A nanobody against a bacterial stress-response A/B barrel protein

The surface covered by this nanobody, on a bacterial stress-response A/B barrel domain-containing protein, was a largely helical patch bordered by hydrophobic strand and loop residues and by two lysines. None of the binders was made or assayed, and every structure and binding effect is a computed prediction.

Target sequence: MKNEIHKANDSVLRHVVLFKFKEGTSAIDVKKVEDAFSALPTKIPQILSYEWGLNNSPEGLEKGFTHCFFLTFKSEEDRAIYLPHPDHKAFGQVLTPFLEDVLVIDYWTK

Starting nanobody: EVQLVESGGGLVQPGGSLTLSCAASGFTVSSKSSAWYRQAPGKKRELVAGIYLFGVETYMDSVKGRFTISRDNAKNSVYLQMNSLRAEDTAVYYCATSTRAVGMDMDPDDYDLWGQGTLVTVSS

Predicted starting complex, target first:
Amino acid sequence: MKNEIHKANDSVLRHVVLFKFKEGTSAIDVKKVEDAFSALPTKIPQILSYEWGLNNSPEGLEKGFTHCFFLTFKSEEDRAIYLPHPDHKAFGQVLTPFLEDVLVIDYWTK
Amino acid sequence: EVQLVESGGGLVQPGGSLTLSCAASGFTVSSKSSAWYRQAPGKKRELVAGIYLFGVETYMDSVKGRFTISRDNAKNSVYLQMNSLRAEDTAVYYCATSTRAVGMDMDPDDYDLWGQGTLVTVSS
């Protein structure tokens, strides 16, 4: 068996998700999305770590993306369990009425 | 050149089934908002079913439990499985996709690509 540790001994897989909400979306509806995303780590054990925040970048390069949700997986296999997970799809039902655009960045840490 | 091409329409008896296909070319349907609309003579075009980011699906009330929308990213296609068909399902069915948005769109004006339509006739 090849000793194939995916690229580094302590490398992890990041899954970084940015949301742009439709114009006129209420703060109450935005909070529902924030809370629903934040509930996923308690439901999906493959999420190794989780944080989120509001975009406060000062350079005018935010392109209307207001929210960043930052997840960590130990492997591509765990991401493959997460993406079709029923609780992830249920979160999608909360999100999609309000979503204008999404940007996703996945990478192995170096 | 981007286009959507529907197929699978035809004449069917009440209670019967049809599968509509929507093949996309010139762009990729994965993660985009796609929908089936229908228009009966003298009526407004109405949303039948939509499929969105994360595979989120929506259905008009009268088709829930009878129709299923799906997307096959490998075949770059969207489908509508229609079961337990009724006379009121008779219409021209259109496939639509939004290239600008990934969220749930209820307004036909939010869809910028449309197929030419396929006729479904449910008649005893």
């Amino acid at each position: 068996m090849k000793n194939e540790i995916h690229k580094a001994n302590d490398s992890v897989l990041r899954h970084v998700v940015l949301f742009k909400f439709k114009e006129g979306t209420s703060a109450i509806d935005v909070k529902k999305v924030e809370d629903a995303f934040s509930a996923l780590p308690t439901k999906i054990p493959q999420i190794l770590s989780y944080e989120w925040g509001l975009n406060n970048s000062p350079e005018g390069l935010e392109k209307g993306f207001t929210h960043c949700f930052f997840l960590t997986f130990k492997s591509e296999e765990d991401r493959a369990i997460y993406l079709p997970h029923p609780d992830h799809k249920a979160f999608g039902q909360v999100l999609t009425p309000f979503l204008e655009d999404v940007l996703v960045i996945d990478y192995w840490t170096k | 050149e981007v286009q959507l091409v529907e197929s699978g329409g035809g004449l069917v008896q009440p209670g019967g089934s049809l599968t509509l296909s929507c093949a996309a070319s010139g762009f990729t349907v994965s993660s985009k908002s796609s929908a089936w609309y229908r228009q009966a003579p003298g009526k407004k075009r109405e949303l039948v079913a939509g499929i969105y980011l994360f595979g989120v699906e929506t259905y008009m009330d009268s088709v829930k439990g009878r129709f299923t929308i799906s997307r096959d990213n490998a075949k770059n296609s969207v489908y509508l499985q229609m079961n337990s068909l009724r006379a009121e399902d008779t219409a021209v069915y259109y496939c639509a996709t939004s290239t600008r948005a990934v969220g749930m769109d209820m307004d036909p004006d939010d869809y910028d690509l449309w197929g030419q339509g396929t006729l479904v006739t449910v008649s005893s």

In the starting model, the binder's CDR2 laid F54 against target H88, F91, G92 and L95. Binder L53 met target V102, V56 rested on target G92 and Q93, and both the G55 backbone and the E57 carboxylate engaged target K89. In CDR3, the binder's own V102 touched target L99, M104 lay over target T96 and P97, and D105 formed a salt bridge with target K22.

1. With M to D at position 104, the candidate was predicted to fall far short of the starting baseline. The methionine had covered target T96 and P97 while its backbone hydrogen-bonded to K22 and T96. The aspartate variant could not be placed reliably, so the cause is uncertain, though partly burying a charge may have been costly.

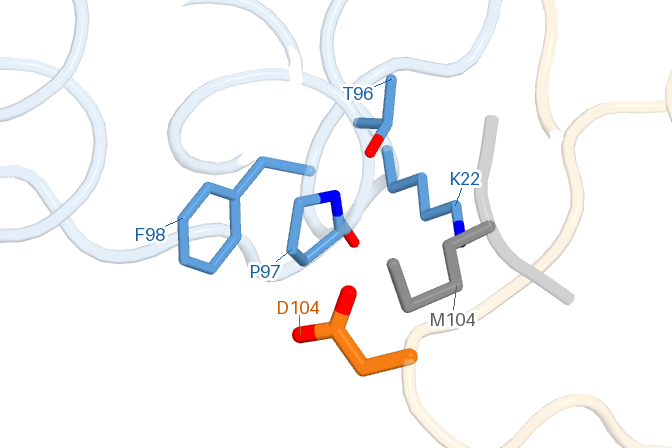
M to D at position 104, laid onto the earlier pose near target K22, T96, P97 and F98, with the old side chain gray, the new one orange and target residues blue. Only one of the repeated predictions is pictured each time, with dashes for its possible hydrogen bonds; a bond that most other predictions lack is treated as absent in the text.

2. M to S at position 104 seemed to help predicted binding, and this candidate became the baseline. Serine gave up the contact with target P97, kept both backbone hydrogen bonds and added a side-chain bond to target T96. The backbone of binder D105 gained a bond to target K22, while that of G55 lost its bond to target K89. A small hydroxyl side chain probably suited this close approach of two backbones.

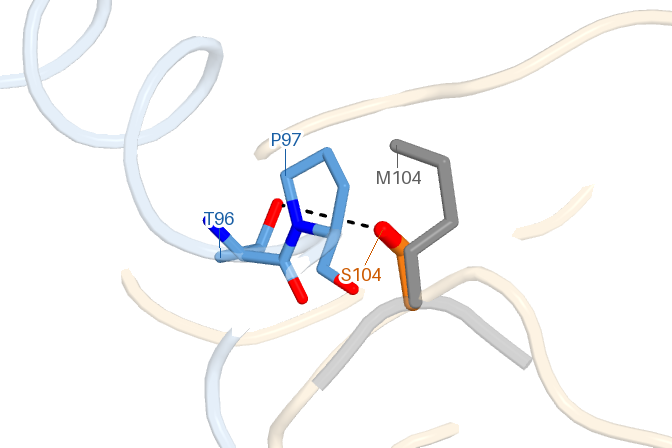
M to S at position 104, beside target T96 and P97.

3. Swapping S to N at position 104 left a weaker predicted binder, and serine stayed. Asparagine reached target P97 but lost the side-chain bond to T96, and the backbones of binder residues 104 and 105 both let go of target K22. Polarity alone was apparently not enough.

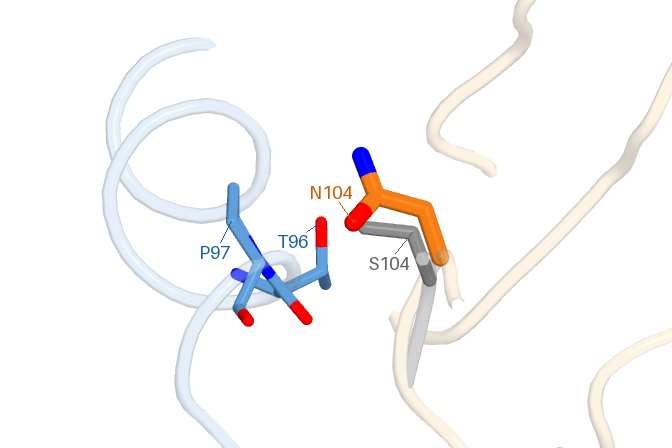
S to N at position 104, beside target T96 and P97.

4. For F to H at position 54, computed affinity worsened sharply. Phenylalanine had nestled among target H88, F91, G92 and L95, whereas histidine gave no trustworthy model of the complex. A smaller, more polar ring was presumably a poor match for this mostly hydrophobic spot.

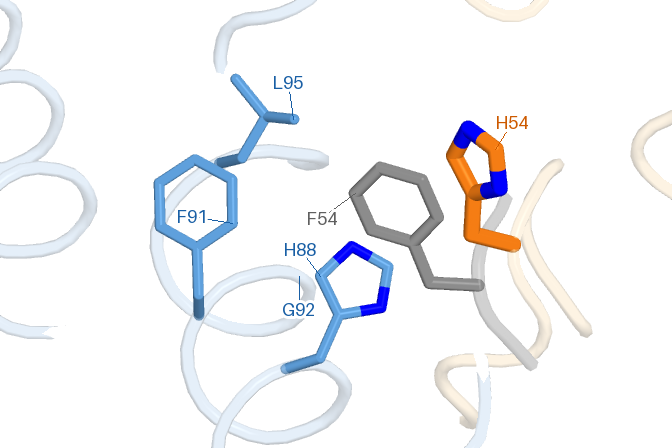
F to H at position 54, laid onto the earlier pose among target H88, F91, G92 and L95.

5. The candidate with F to Y at position 54 showed enhanced binding in the model and became the baseline. Tyrosine still lay against target H88, F91 and L95, though no longer G92. It preserved the six-membered aromatic ring, but its hydroxyl had no identified partner, so the contacts did not explain the gain.

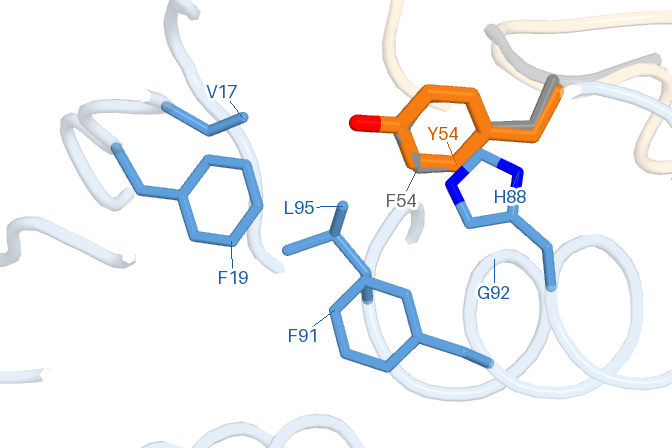
F to Y at position 54, with target V17, F19, H88, F91, G92 and L95.

6. With M to Y at position 106, the binder was predicted to perform much like the baseline, and the swap was not kept. This CDR3 methionine had made no lasting contact with the target. Tyrosine leaned on target K22 and hydrogen-bonded to the backbone of L99, perhaps repaying only the cost of ordering and desolvating it.

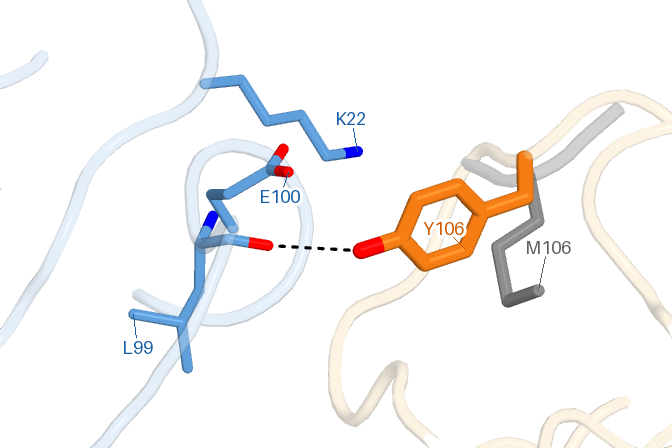
M to Y at position 106, near target K22, L99 and E100.

7. G to D at position 55 appeared to help modelled binding and was carried forward. The backbone bond to target K89, present again in the baseline, survived the swap, while binder Y54 lost touch with target L95 and S104 lost one bond to target T96. No new contact at position 55 accounted for the gain. A negative charge near target K89 may have helped at longer range, although it formed no salt bridge.

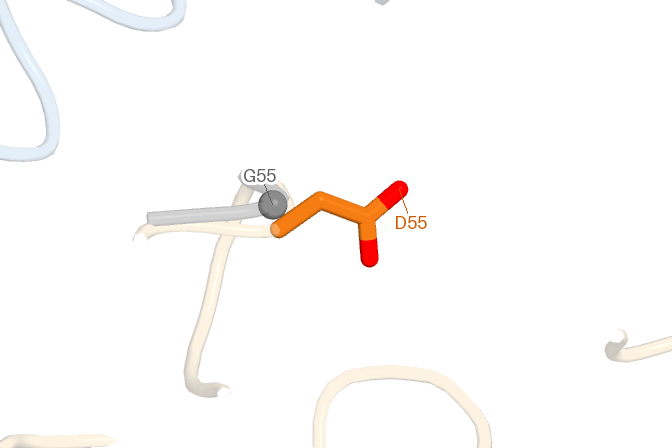
G to D at position 55, with no target residue close enough to be drawn.

8. Swapping M to Y at position 106, now alongside D55, left an about equally good predicted binder, so methionine remained. The ring again reached target K22, where methionine had made no stable contact, but binder D105 lost its backbone bond to that lysine. The two changes may have cancelled.

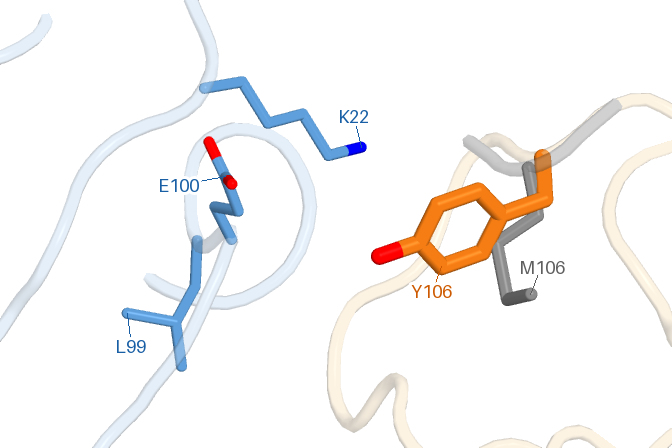
M to Y at position 106, with target K22, L99 and E100.

9. For S to I at position 104, predicted affinity worsened. Isoleucine kept both backbone bonds and touched target P97, but had no hydroxyl to offer the backbone of T96. Binder Y54 regained target L95, while D105 lost its backbone bond to target K22 and its contact with P97. The branched side chain may have nudged its neighbour away.

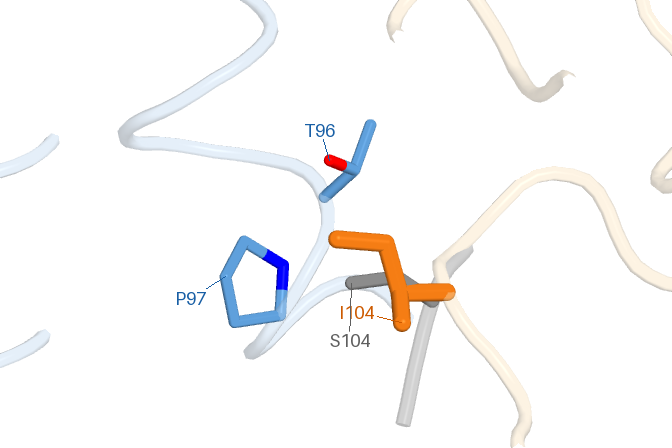
S to I at position 104, beside target T96 and P97.

10. The candidate with D to I at position 55 had greatly diminished computed binding. Isoleucine settled against target H88 and lost the backbone bond to K89. Binder Y54 came off target H88 and F91, and E57 lost its salt bridge with target K89. New contacts with target Q93, T96 and D101 evidently did not compensate for what looked like a displaced CDR2.

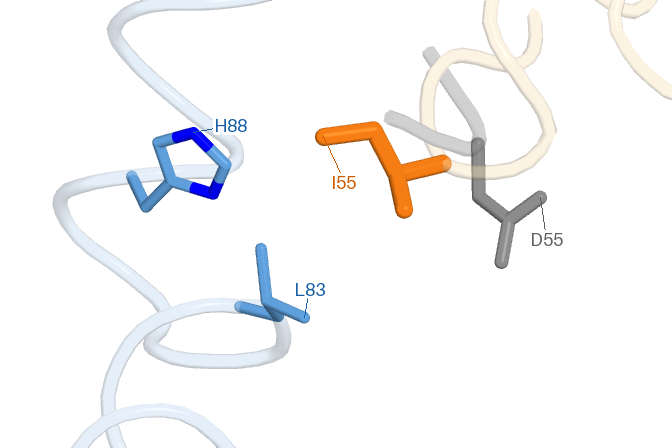
D to I at position 55, near target L83 and H88.

11. With Y to T at position 52, the binder was predicted to underperform the baseline by a wide margin. This CDR2 tyrosine had only grazed target T96, yet the threonine variant found no dependable binding orientation. So little contact could hardly explain the loss, and the ring may instead have braced the binder's own loops.

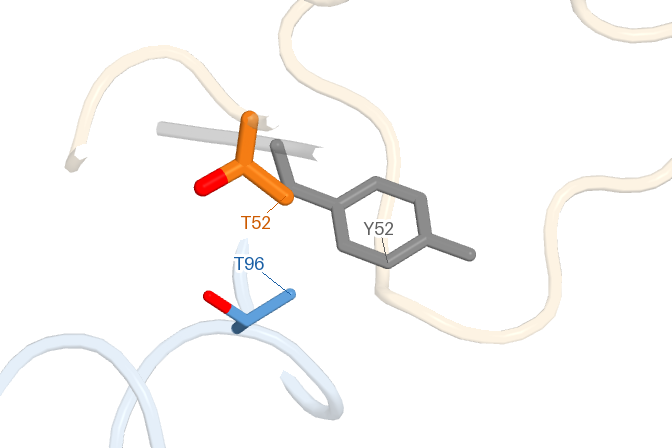
Y to T at position 52, near target T96.

12. S to H at position 104 seemed to hurt predicted binding. Histidine kept both backbone bonds, hydrogen-bonded to target T96 and reached P97, but lacked serine's side-chain bond to the T96 backbone. As with isoleucine, binder Y54 regained target L95 while D105 lost its K22 backbone bond and P97 contact on the target. Bulk again looked like the likely problem.

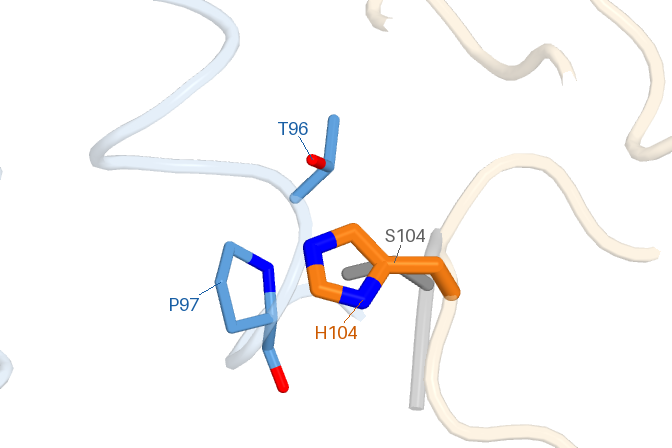
S to H at position 104, beside target T96 and P97.

13. Swapping Y to F at position 54 left a weaker binder in the model, and tyrosine stayed. Both rings touched target H88, F91 and G92, so the contacts offered no explanation. The result did agree with the earlier preference for the hydroxyl, now with D55 next door.

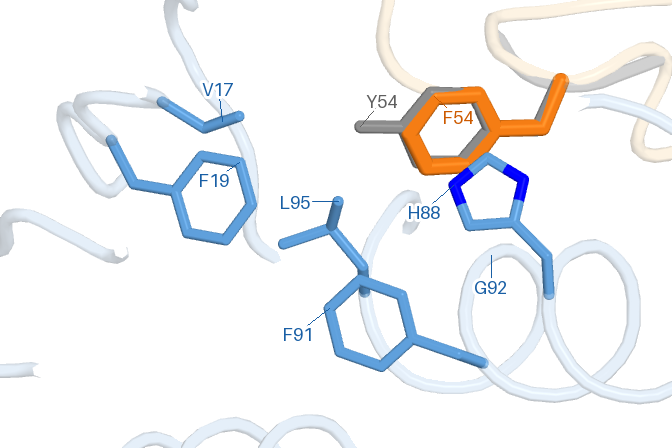
Y to F at position 54, with target V17, F19, H88, F91, G92 and L95.

14. For S to Q at position 30, computed affinity improved, and the candidate became the baseline. Neither residue at this CDR1 position made a persistent contact with the target. The effect may have been indirect, perhaps through loop shape.

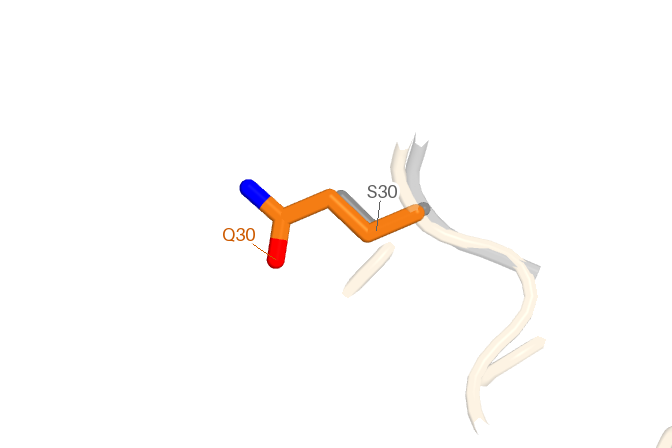
S to Q at position 30, with no target residue close enough to be drawn.

15. The candidate with S to P at position 104 showed severely diminished predicted binding. Proline rested on target T96 and P97 but made none of serine's hydrogen bonds to K22 and T96. It has no amide hydrogen and restricts the backbone, which probably broke the pairing. In CDR2, Y54 picked up target G92, but D55 lost its bond to target K89 and V56 left target T96.

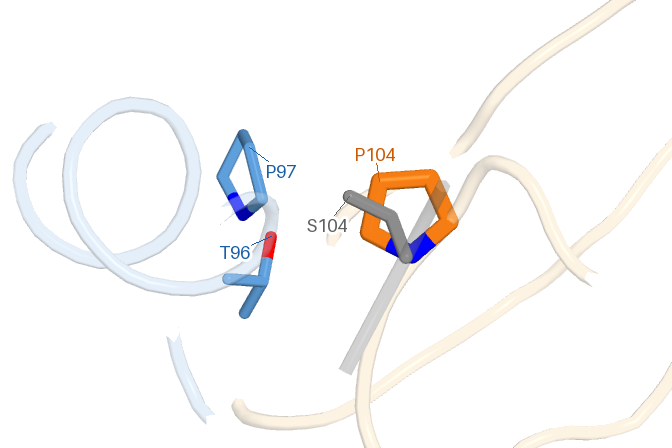
S to P at position 104, beside target T96 and P97.

16. With G to L at position 103, the binder was predicted to perform far below the baseline. Glycine had only brushed target T96 and L99, whereas leucine pressed on L99 and E100. Binder V102 lost target L99, and the backbone bonds from S104 to target K22 and from D55 to target K89 disappeared. A salt bridge from D105 to target K22 and a Y54 contact with target G92 did not make up the difference. The loop probably needed glycine's small size or flexibility.

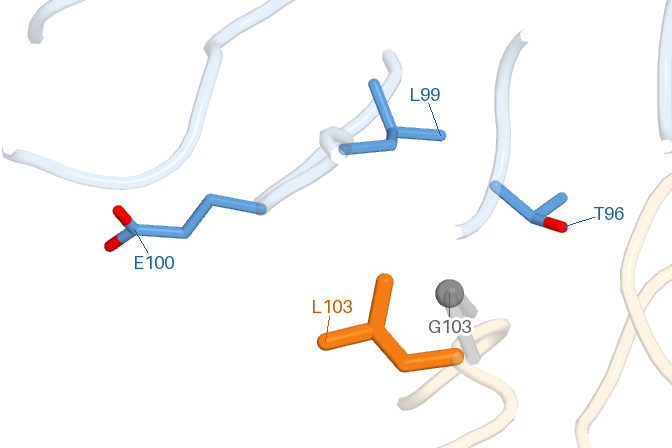
G to L at position 103, near target T96, L99 and E100.

The best design in the series was candidate 14, predicted to bind far better than the start. It combined S to Q at position 30, F to Y at position 54, G to D at position 55 and M to S at position 104.

Final nanobody: EVQLVESGGGLVQPGGSLTLSCAASGFTVQSKSSAWYRQAPGKKRELVAGIYLYDVETYMDSVKGRFTISRDNAKNSVYLQMNSLRAEDTAVYYCATSTRAVGSDMDPDDYDLWGQGTLVTVSS

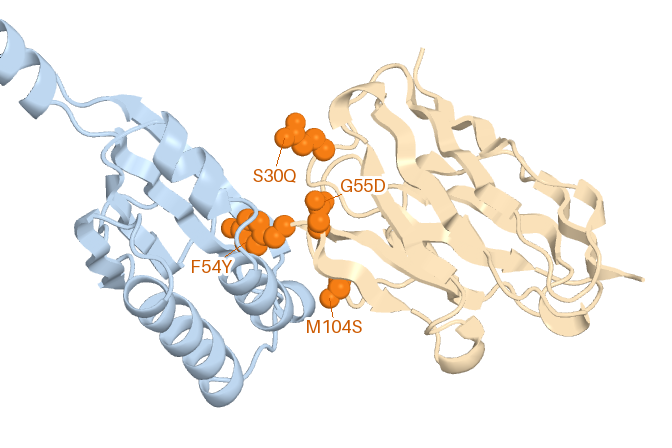
The whole final complex, with the target pale blue, the binder pale orange and the side chains that differ from the start as orange spheres.

In this confidently modelled interface, two loops carried the contacts. In CDR2, the predictions favored a six-membered aromatic ring at 54, preferably tyrosine, against target H88 and F91, and aspartate at 55, with its backbone bonded to target K89. Hydrophobic L53 and V56 and the salt-bridging E57 completed that patch but were never varied. In CDR3, they favored a small hydroxyl side chain at 104, with its backbone free to bond to target T96 and K22, flanked by binder V102 on target L99 and D105 at target K22 and P97. They also favored keeping Y52 and G103, and preferred glutamine at 30 for no visible reason, while tyrosine at 106 brought no clear benefit. The swaps they disfavored were histidine at 54, isoleucine at 55, threonine at 52, leucine at 103 and every larger residue tried at 104, above all aspartate and proline.